# A minibinder against adenylate kinase, side chain by side chain

We began with a minibinder of 69 residues, built from three helices, and the predictions could not settle on where it sat against its target. That target was adenylate kinase from Stenotrophomonas maltophilia.

The target sequence: MRLVLLGPPGSGKGTQATRLKEKLGIAHISTGDMLRAEIAAGSELGKQAKAVMDAGNLVSDDILLGMLESRLTQADVAKGFILDGYPRNVAQANAMDGLLAKIGQPLDAVVQLDVATELLVDRIAGRAKEQGRADDSPEAVRQRLQVYNDQTAPVVDFYAARGTLARVDGVGELDEIEARILAAIKG

The starting design: SRRRRRFRRRLRRAMDLLRQTPPTEDNLEEFFDFMFEAVREFIDSDDDDDYEEAVNEIYDFYFDFYDDF

Co-folded model of the target and the binder:
Amino acid sequence: MRLVLLGPPGSGKGTQATRLKEKLGIAHISTGDMLRAEIAAGSELGKQAKAVMDAGNLVSDDILLGMLESRLTQADVAKGFILDGYPRNVAQANAMDGLLAKIGQPLDAVVQLDVATELLVDRIAGRAKEQGRADDSPEAVRQRLQVYNDQTAPVVDFYAARGTLARVDGVGELDEIEARILAAIKG
Amino acid sequence: SRRRRRFRRRLRRAMDLLRQTPPTEDNLEEFFDFMFEAVREFIDSDDDDDYEEAVNEIYDFYFDFYDDF
């Protein structure tokens, strides 16, 4: 089972990815964790990423794709994976589909967690307070969500056009949302 | 330390400013530029442990961005 999990900030996609990892026995791959691991290991891609980050720049799509390719060759990914935090745009989606086709591991589903904007605003404010972070204004949160939606809408359309997209209601208890995801990926 | 508390206050302020702006690539690169300037001010001391912790806090924000956005 090879999945991508899409969802805006505050949607709970990371929590659901962890739950699905345990339920399905597959690897959870996050872009942040890949960066962290490659930098800590001092790999060639980790050194390149560190140099870019130290210069105040974002890590390039080529470096991220290379890290993903390296991650997908590891033994714990052999049963499948849940990918979180990638792709974030259509260029990345195209690159990933090309990579997965090359290694014979096409996606089974892309799951979009749908949550109303006002619930996301409430979740983001509550989450930041629980983690000891400064509270965001509701207007700032709404602006961030608009950028996410503008960047992600083409990615959602990309996968919908391929018939691999499943939309799931992300509102409810954690067990309820997990059950909706499991039902959606089974057909 | 006093330098670590000052750096954390600047990081918190910078994060608040970033959260009030769209998280575009240009805005994130401005955030990193600002934070590396802050690290340089912090590095004027010879405390290597405080330097490493400051850099790791910037990296943690970077990693969180990729996980949460």
């Amino acid at each position: 089972m090879r999945l991508v999990l899409l969802g805006p900030p505050g949607s709970g996609k990371g929590t659901q990815a962890t739950r699905l990892k345990e339920k399905l026995g597959i690897a959870h791959i996050s872009t942040g964790d890949m960066l962290r691991a490659e930098i800590a290991a001092g790999s060639e891609l980790g050194k390149q990423a560190k140099a870019v980050m130290d210069a105040g720049n974002l890590v390039s799509d080529d470096i991220l794709l290379g890290m993903l390719e390296s991650r997908l060759t590891q033994a714990d990914v052999a049963k499948g994976f849940i990918l979180d935090g990638y792709p974030r745009n259509v260029a990345q989606a195209n690159a990933m589909d090309g990579l997965l086709a090359k290694i014979g591991q096409p996606l089974d589903a892309v799951v979009q967690l749908d949550v109303a904007t006002e619930l996301l605003v409430d979740r983001i404010a509550g989450r930041a307070k629980e983690q000891g972070r400064a509270d965001d204004s509701p207007e700032a949160v709404r602006q961030r969500l608009q950028v996410y939606n503008d960047q992600t809408a083409p990615v959602v359309d990309f996968y919908a056009a391929r018939g691999t997209l499943a939309r799931v209601d992300g509102v409810g208890e954690l067990d309820e949302i997990e059950a909706r995801i499991l039902a959606a990926i089974k057909g | 330390s006093r330098r670590r508390r000052r750096f954390r206050r600047r990081l918190r302020r910078a994060m608040d400013l970033l959260r009030q702006t769209p998280p575009t690539e240009d805005n994130l690169e401005e955030f990193f530029d600002f934070m590396f300037e802050a690290v340089r001010e912090f590095i004027d001391s010879d405390d290597d442990d405080d330097y490493e912790e400051a850099v790791n806090e910037i990296y943690d924000f970077y990693f969180d961005f990729y996980d949460d956005f």

All structures and effects on binding were computed rather than measured. In each round, a script changed the best design so far, which I'll call the incumbent, and the variant was compared with it.

## The far end of the third helix

The first change was F69Y, at the binder's C-terminus. With no settled pose, Phe69 had no partners we could name. The predicted effect on binding was neutral, and the starting design stayed. The tyrosine only grazed the target's Arg88 and Gln151, so its extra hydroxyl probably had little to do.

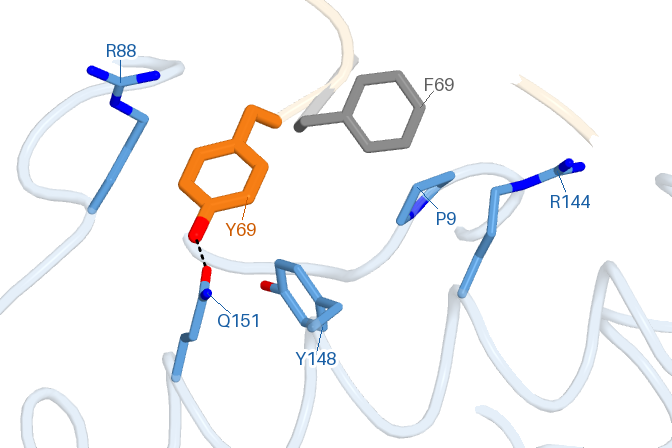
F69Y near the target's Arg88, Tyr148 and Gln151, with the old side chain in gray, the new one in orange and target residues in blue. The close-ups each come from a single predicted structure, whose polar contacts are dashed; a bond that most other predictions lack is treated as absent in the text.

Next came F63W, in the third helix, where the binder's Phe63 likewise had no assignable contacts. The modelled interaction suffered. Tryptophan kept the aromatic character and added bulk, but this variant had no reliable placement either, so contacts could not explain the loss.

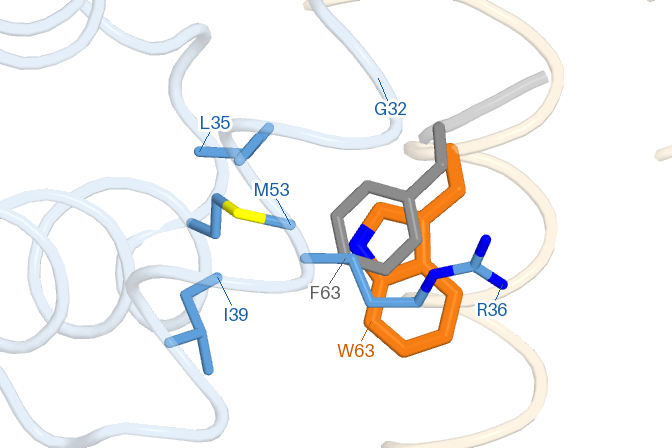
F63W beside the target's Gly32, Leu35, Arg36, Ile39 and Met53.

A turn further along, D67R reversed the charge of the binder's Asp67, whose partners were also unknown. The prediction marked it as affinity-reducing. The pose remained uncertain, so we could not tell whether the added length or the positive charge was responsible.

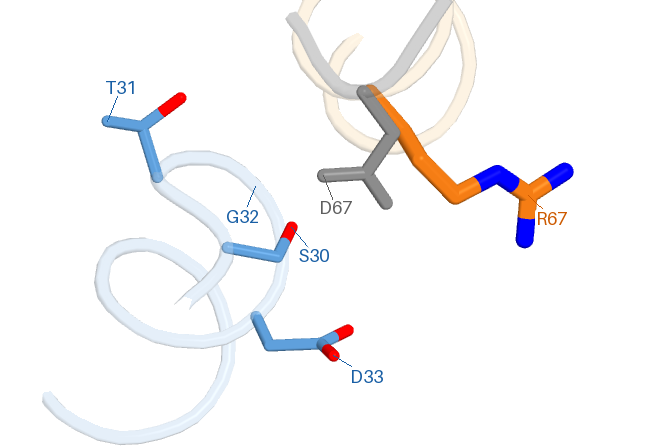
D67R with the target's Ser30, Thr31, Gly32 and Asp33.

## The second helix and the loop before it

Still on the starting design, F32M replaced Phe32, a second-helix residue with no established contacts. What we got was a large improvement in predicted binding, and a new incumbent. The binder now took a definite position, with its Met32 against the target's Met53 and Gly56. Methionine is hydrophobic but slimmer and more flexible than phenylalanine, and it may have fitted this surface where a rigid ring could not.

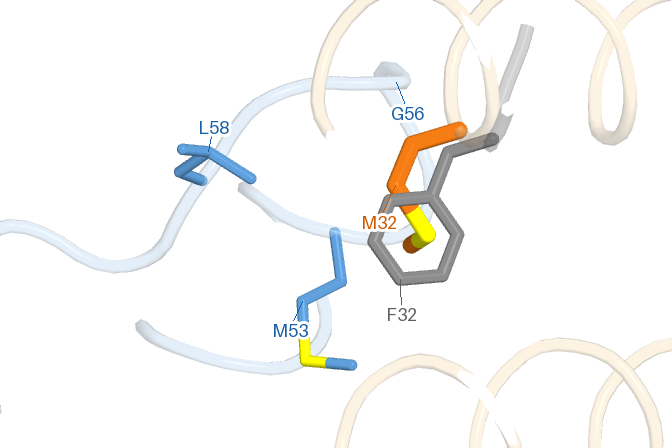
F32M next to the target's Met53, Gly56 and Leu58.

P22H took us into the loop between the first two helices, where the binder's Pro22 rested on the target's Gln143 and Val147. Judged against the incumbent, it greatly diminished predicted binding. The complex no longer had a dependable pose. Proline restricts the backbone, and I suspect that stiffness helped hold the loop against the target.

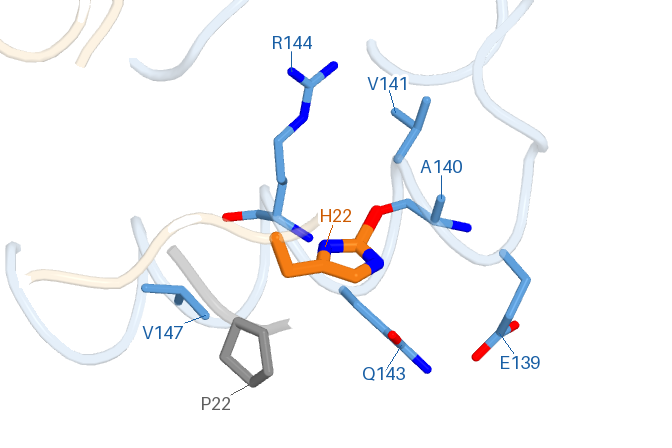
P22H near the target's Gln143, Arg144 and Val147.

E29Q removed the charge from the binder's Glu29, which lay along the target's Asn57 and Leu58. The computed verdict was unfavorable. Gln29 made a hydrogen bond to the backbone of the target's Gly56, and other contacts appeared elsewhere. However, the binder's Met32 and Phe36 both came off the target's Met53, and its Pro22 left Gln143. The new bond apparently did not pay for the lost packing.

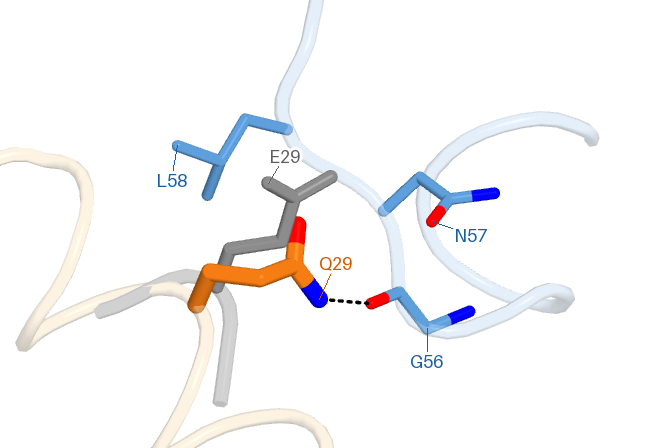
E29Q alongside the target's Gly56, Asn57 and Leu58.

Then F36N put a small polar amide in place of the binder's Phe36, which had covered the target's Met53 and Asp54. The predicted interaction suffered badly. No trustworthy pose remained, plausibly because asparagine offered too little nonpolar surface to cover that methionine.

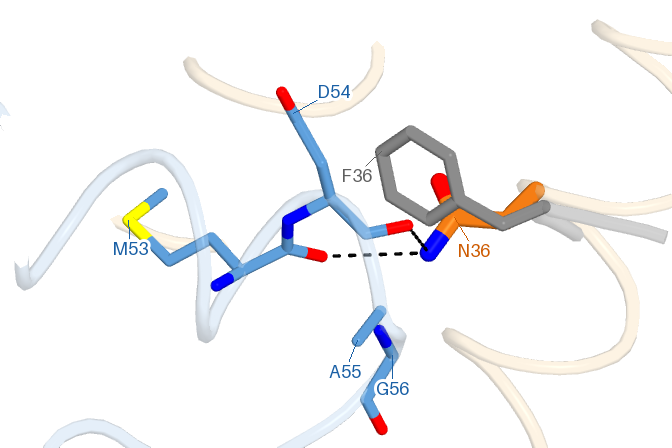
F36N with the target's Met53, Asp54, Ala55 and Gly56.

## Along the face of the third helix

Y66L shortened the binder's Tyr66, whose ring touched the target's Thr31, Leu35, Leu64 and Arg88. The prediction classed it as affinity-enhancing, and it joined F32M in the incumbent. Of those partners, Leu66 kept only Thr31, but its neighbors rearranged. The binder's Asp60 took over a salt bridge to the target's Arg36 from Asp67, which now hydrogen-bonded with the target's Lys13 and Thr31. The binder's Phe63 lost touch with Ile39. The smaller side chain may have let the helix seat better overall, even while touching less itself.

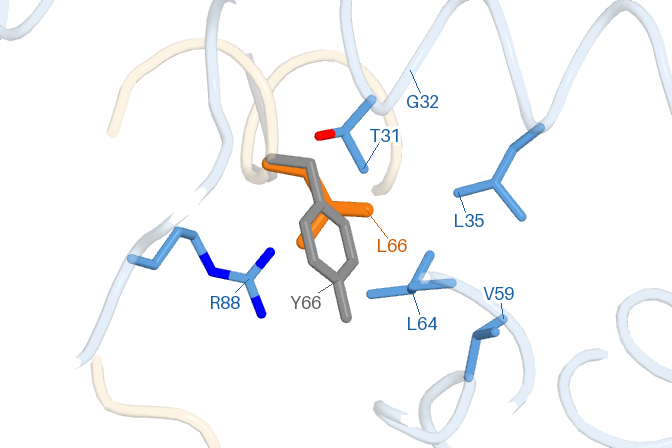
Y66L among the target's Thr31, Leu35, Leu64 and Arg88.

Earlier in that helix, V55K put a positive charge in place of Val55, which only brushed the target's Lys50 and Asp54. This brought a steep decline in predicted binding. The new lysine formed a salt bridge with Asp54 but also sat near the positive Lys50. The binder's Tyr59 lost its hydrogen bond to Lys50, and some C-terminal contacts went too. Repulsion and disturbed neighbors probably outweighed the new ion pair.

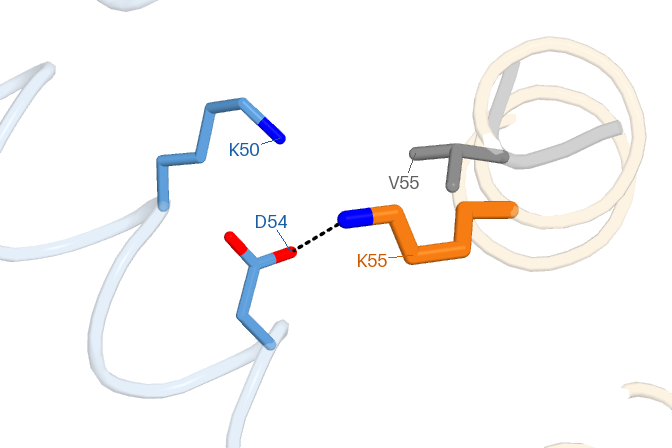
V55K facing the target's Lys50 and Asp54.

The next round combined P22I+F63R+D68W+F69H. The binder's Pro22 lightly touched the target's Gln143 and Val147, and its Asp68 skimmed Gly7, Pro9 and Lys13. Its Phe63 nestled against Gly32, Leu35, Arg36 and Met53, while its Phe69 met Arg88 and Gln151 and made a backbone hydrogen bond to Lys13. Relative to the incumbent, modelled binding was far weaker. The pose became uncertain. Putting arginine beside the target's Arg36 was one plausible cause, but no single change could be blamed.

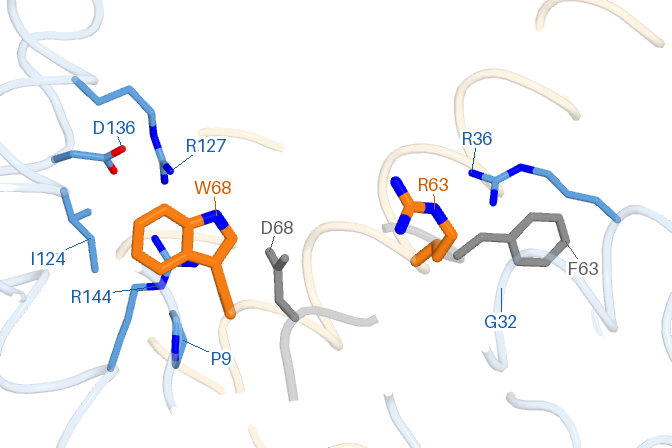
F63R and D68W, with the variant laid onto the earlier design's pose, near the target's Pro9, Gly32, Arg36 and Arg144.

L66E introduced an acid where the binder's Leu66 leaned on the target's Thr31. The computed call was strongly unfavorable. Again the binder had no clear placement. Both tyrosine and leucine had supported a pose, so this site seemed to need nonpolar surface, even with the target's positive Arg88 nearby.

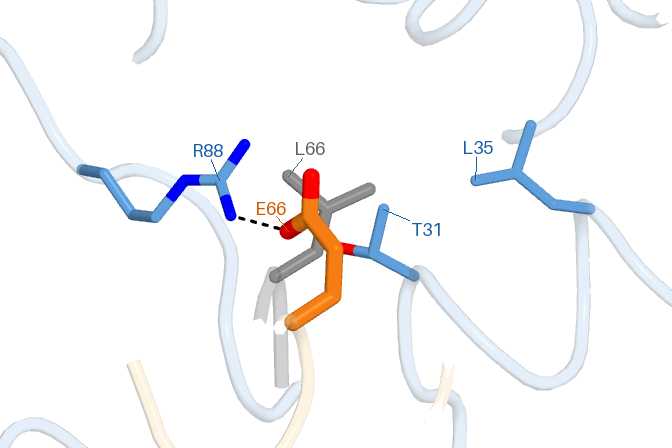
L66E beside the target's Thr31, Leu35 and Arg88.

## Where the second and third helices share the surface

D26E+L28M+F36M+D60E spanned both helices. The binder's Asp26 had no lasting target contact, its Leu28 lay on the target's Leu58, its Phe36 covered Met53 and Asp54, and its Asp60 paired with Arg36. The modelled interaction benefited, and all four changes were carried forward.

Glu26 still had no regular partner, and Met28 only grazed Leu58. Met36 kept the old ring's contacts and added the target's Gly56, while Glu60 preserved the salt bridge. Elsewhere, the binder's Glu52 paired with the target's Lys50, and its Phe65 engaged Arg88 through packing and a backbone hydrogen bond. Keeping each side chain's character while altering its reach may have refined the fit, though the credit belonged to the set.

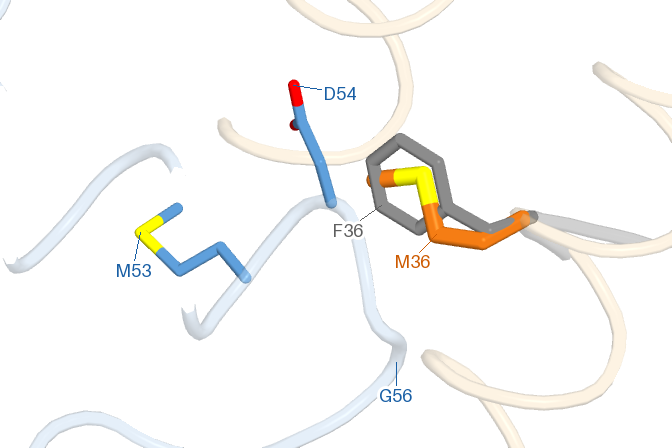
F36M against the target's Met53, Asp54 and Gly56.

E29Q then came up on this new incumbent, where the binder's Glu29 still lay against the target's Asn57 and Leu58. It was predicted to reduce affinity. Gln29 kept Leu58 and again bonded to the backbone of Gly56. Meanwhile, the binder's Asp33 lost its own backbone hydrogen bond with that glycine, and its Met36 came off Met53. In both backgrounds, then, the glutamine's bond came with poorer coverage of the target's Met53, suggesting that it nudged the helix out of position.

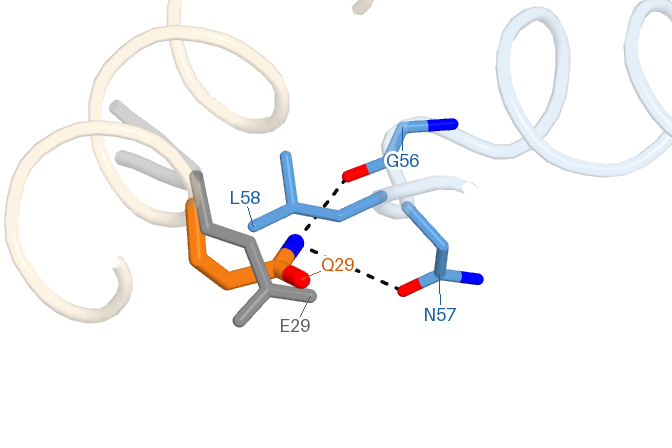
E29Q in this background, with the target's Gly56, Asn57 and Leu58.

## The connecting loop and the aromatic contacts

T21G removed the side chain of the binder's Thr21, a loop residue with no persistent target contact. The result was a large drop in predicted binding. Gly21 just reached the target's Arg144, and the binder's Glu25 gained a salt bridge with Arg88. But its Met36, Tyr51 and Glu52 lost their respective contacts with the target's Met53, Asp54 and Lys50. Glycine loosens a backbone, so the threonine may have been helping the loop position the helices.

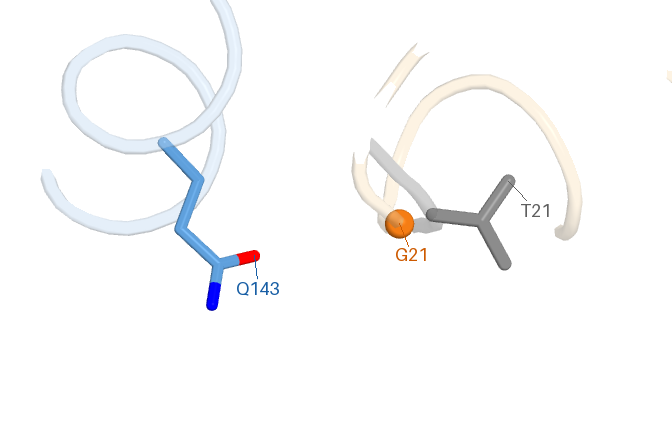
T21G near the target's Gln143.

R19T+P23A+Y62F+F69L altered sites across the binder. Its Arg19 formed a salt bridge with the target's Asp136, and its Pro23 sat on Arg144 and Val147. Its Tyr62 contacted Met53, Leu58 and Val59, with a hydrogen bond to the Val59 backbone. Its Phe69 lay against Arg88, Tyr148, Gln151 and Thr152 and bonded through its backbone to Lys13. Compared with the incumbent, the set sharply diminished computed binding.

Thr19 traded the salt bridge for a backbone hydrogen bond to the target's Arg144, and Ala23 merely brushed Gln151. Phe62 kept the packing but lacked the hydroxyl for the bond. Leu69 held on to Lys13 and Arg88 and added Gly85, but left the target helix carrying Tyr148. Several losses probably added up, and this round could not separate them.

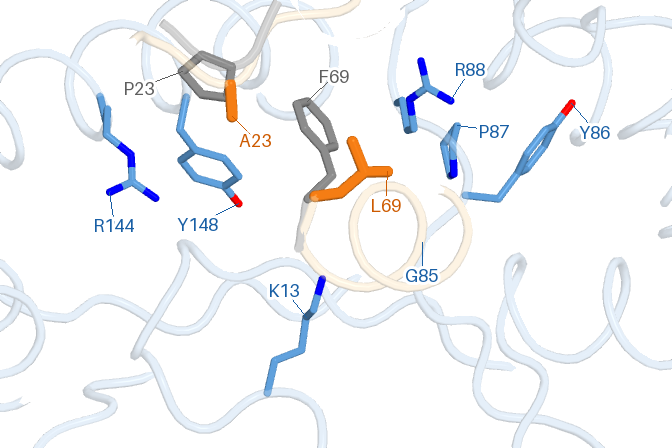
F69L and P23A with the target's Lys13, Gly85, Arg88, Arg144 and Tyr148.

F63A trimmed away the binder's ring that sat among the target's Gly32, Leu35, Arg36 and Met53. The prediction came back unfavorable. Alanine still touched Gly32 and Arg36 but no longer reached the hydrophobic Leu35 and Met53. Tryptophan had also fared worse, albeit in the starting design, so phenylalanine looked well sized for this site.

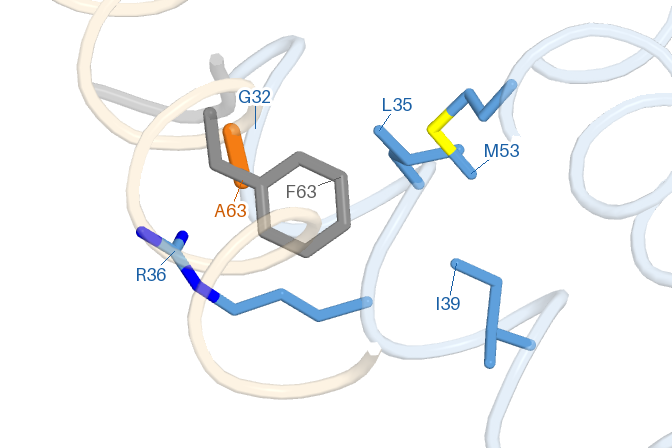
F63A among the target's Gly32, Leu35, Arg36, Ile39 and Met53.

P23F placed an aromatic side chain in the loop, where the binder's Pro23 met the target's Arg144 and Val147. The modelled interaction suffered. Phe23 kept only Arg144, while the binder's Tyr51 lost its bond to Asp54 and its Phe69 lost Thr152. The added bulk seemed a poor substitute for proline's compact shape and rigidity.

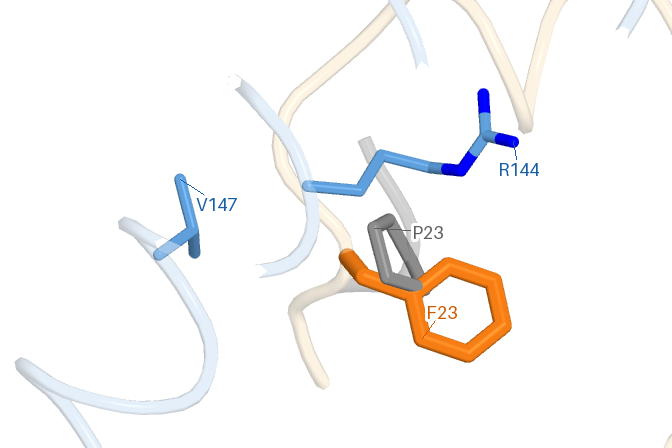
P23F beside the target's Arg144 and Val147.

## The whole interface

The best design overall carried D26E+L28M+F32M+F36M+D60E+Y66L. Its predicted binding was far better than that of the starting design, and its modelled interface was well defined.

Its sequence: SRRRRRFRRRLRRAMDLLRQTPPTEENMEEFMDFMMEAVREFIDSDDDDDYEEAVNEIYEFYFDFLDDF

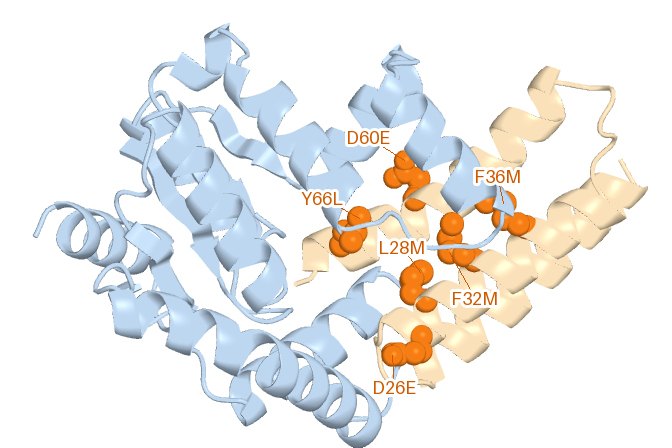
The final complex, with the target in pale blue, the binder in pale orange and the side chains that differ from the start as orange spheres.

So what did this target want? Above all, the predictions favored hydrophobic coverage of its Met53 and the adjoining loop from Gly56 to Val59. Methionine at binder position 32 gave the clearest single gain. Position 36 accepted phenylalanine or methionine, position 63 did best with phenylalanine, and position 66 preferred leucine to tyrosine or glutamate. The binder's Tyr59 and Tyr62 added packing and hydrogen bonds, though neither was tested alone. Its Phe69 lay against the target's Arg88 and Tyr148, and tyrosine there had been neutral in the starting design.

Around that core, the favored design matched charges, with its Arg19, Glu52 and Glu60 facing the target's Asp136, Lys50 and Arg36, respectively. The predictions also favored keeping the binder's Glu29 and the Thr21, Pro22 and Pro23 of its loop. They went against small polar or charged replacements at positions 36 and 66, a positive charge beside the target's Lys50, a more flexible loop, and new polar contacts that came at the cost of packing on the target's Met53.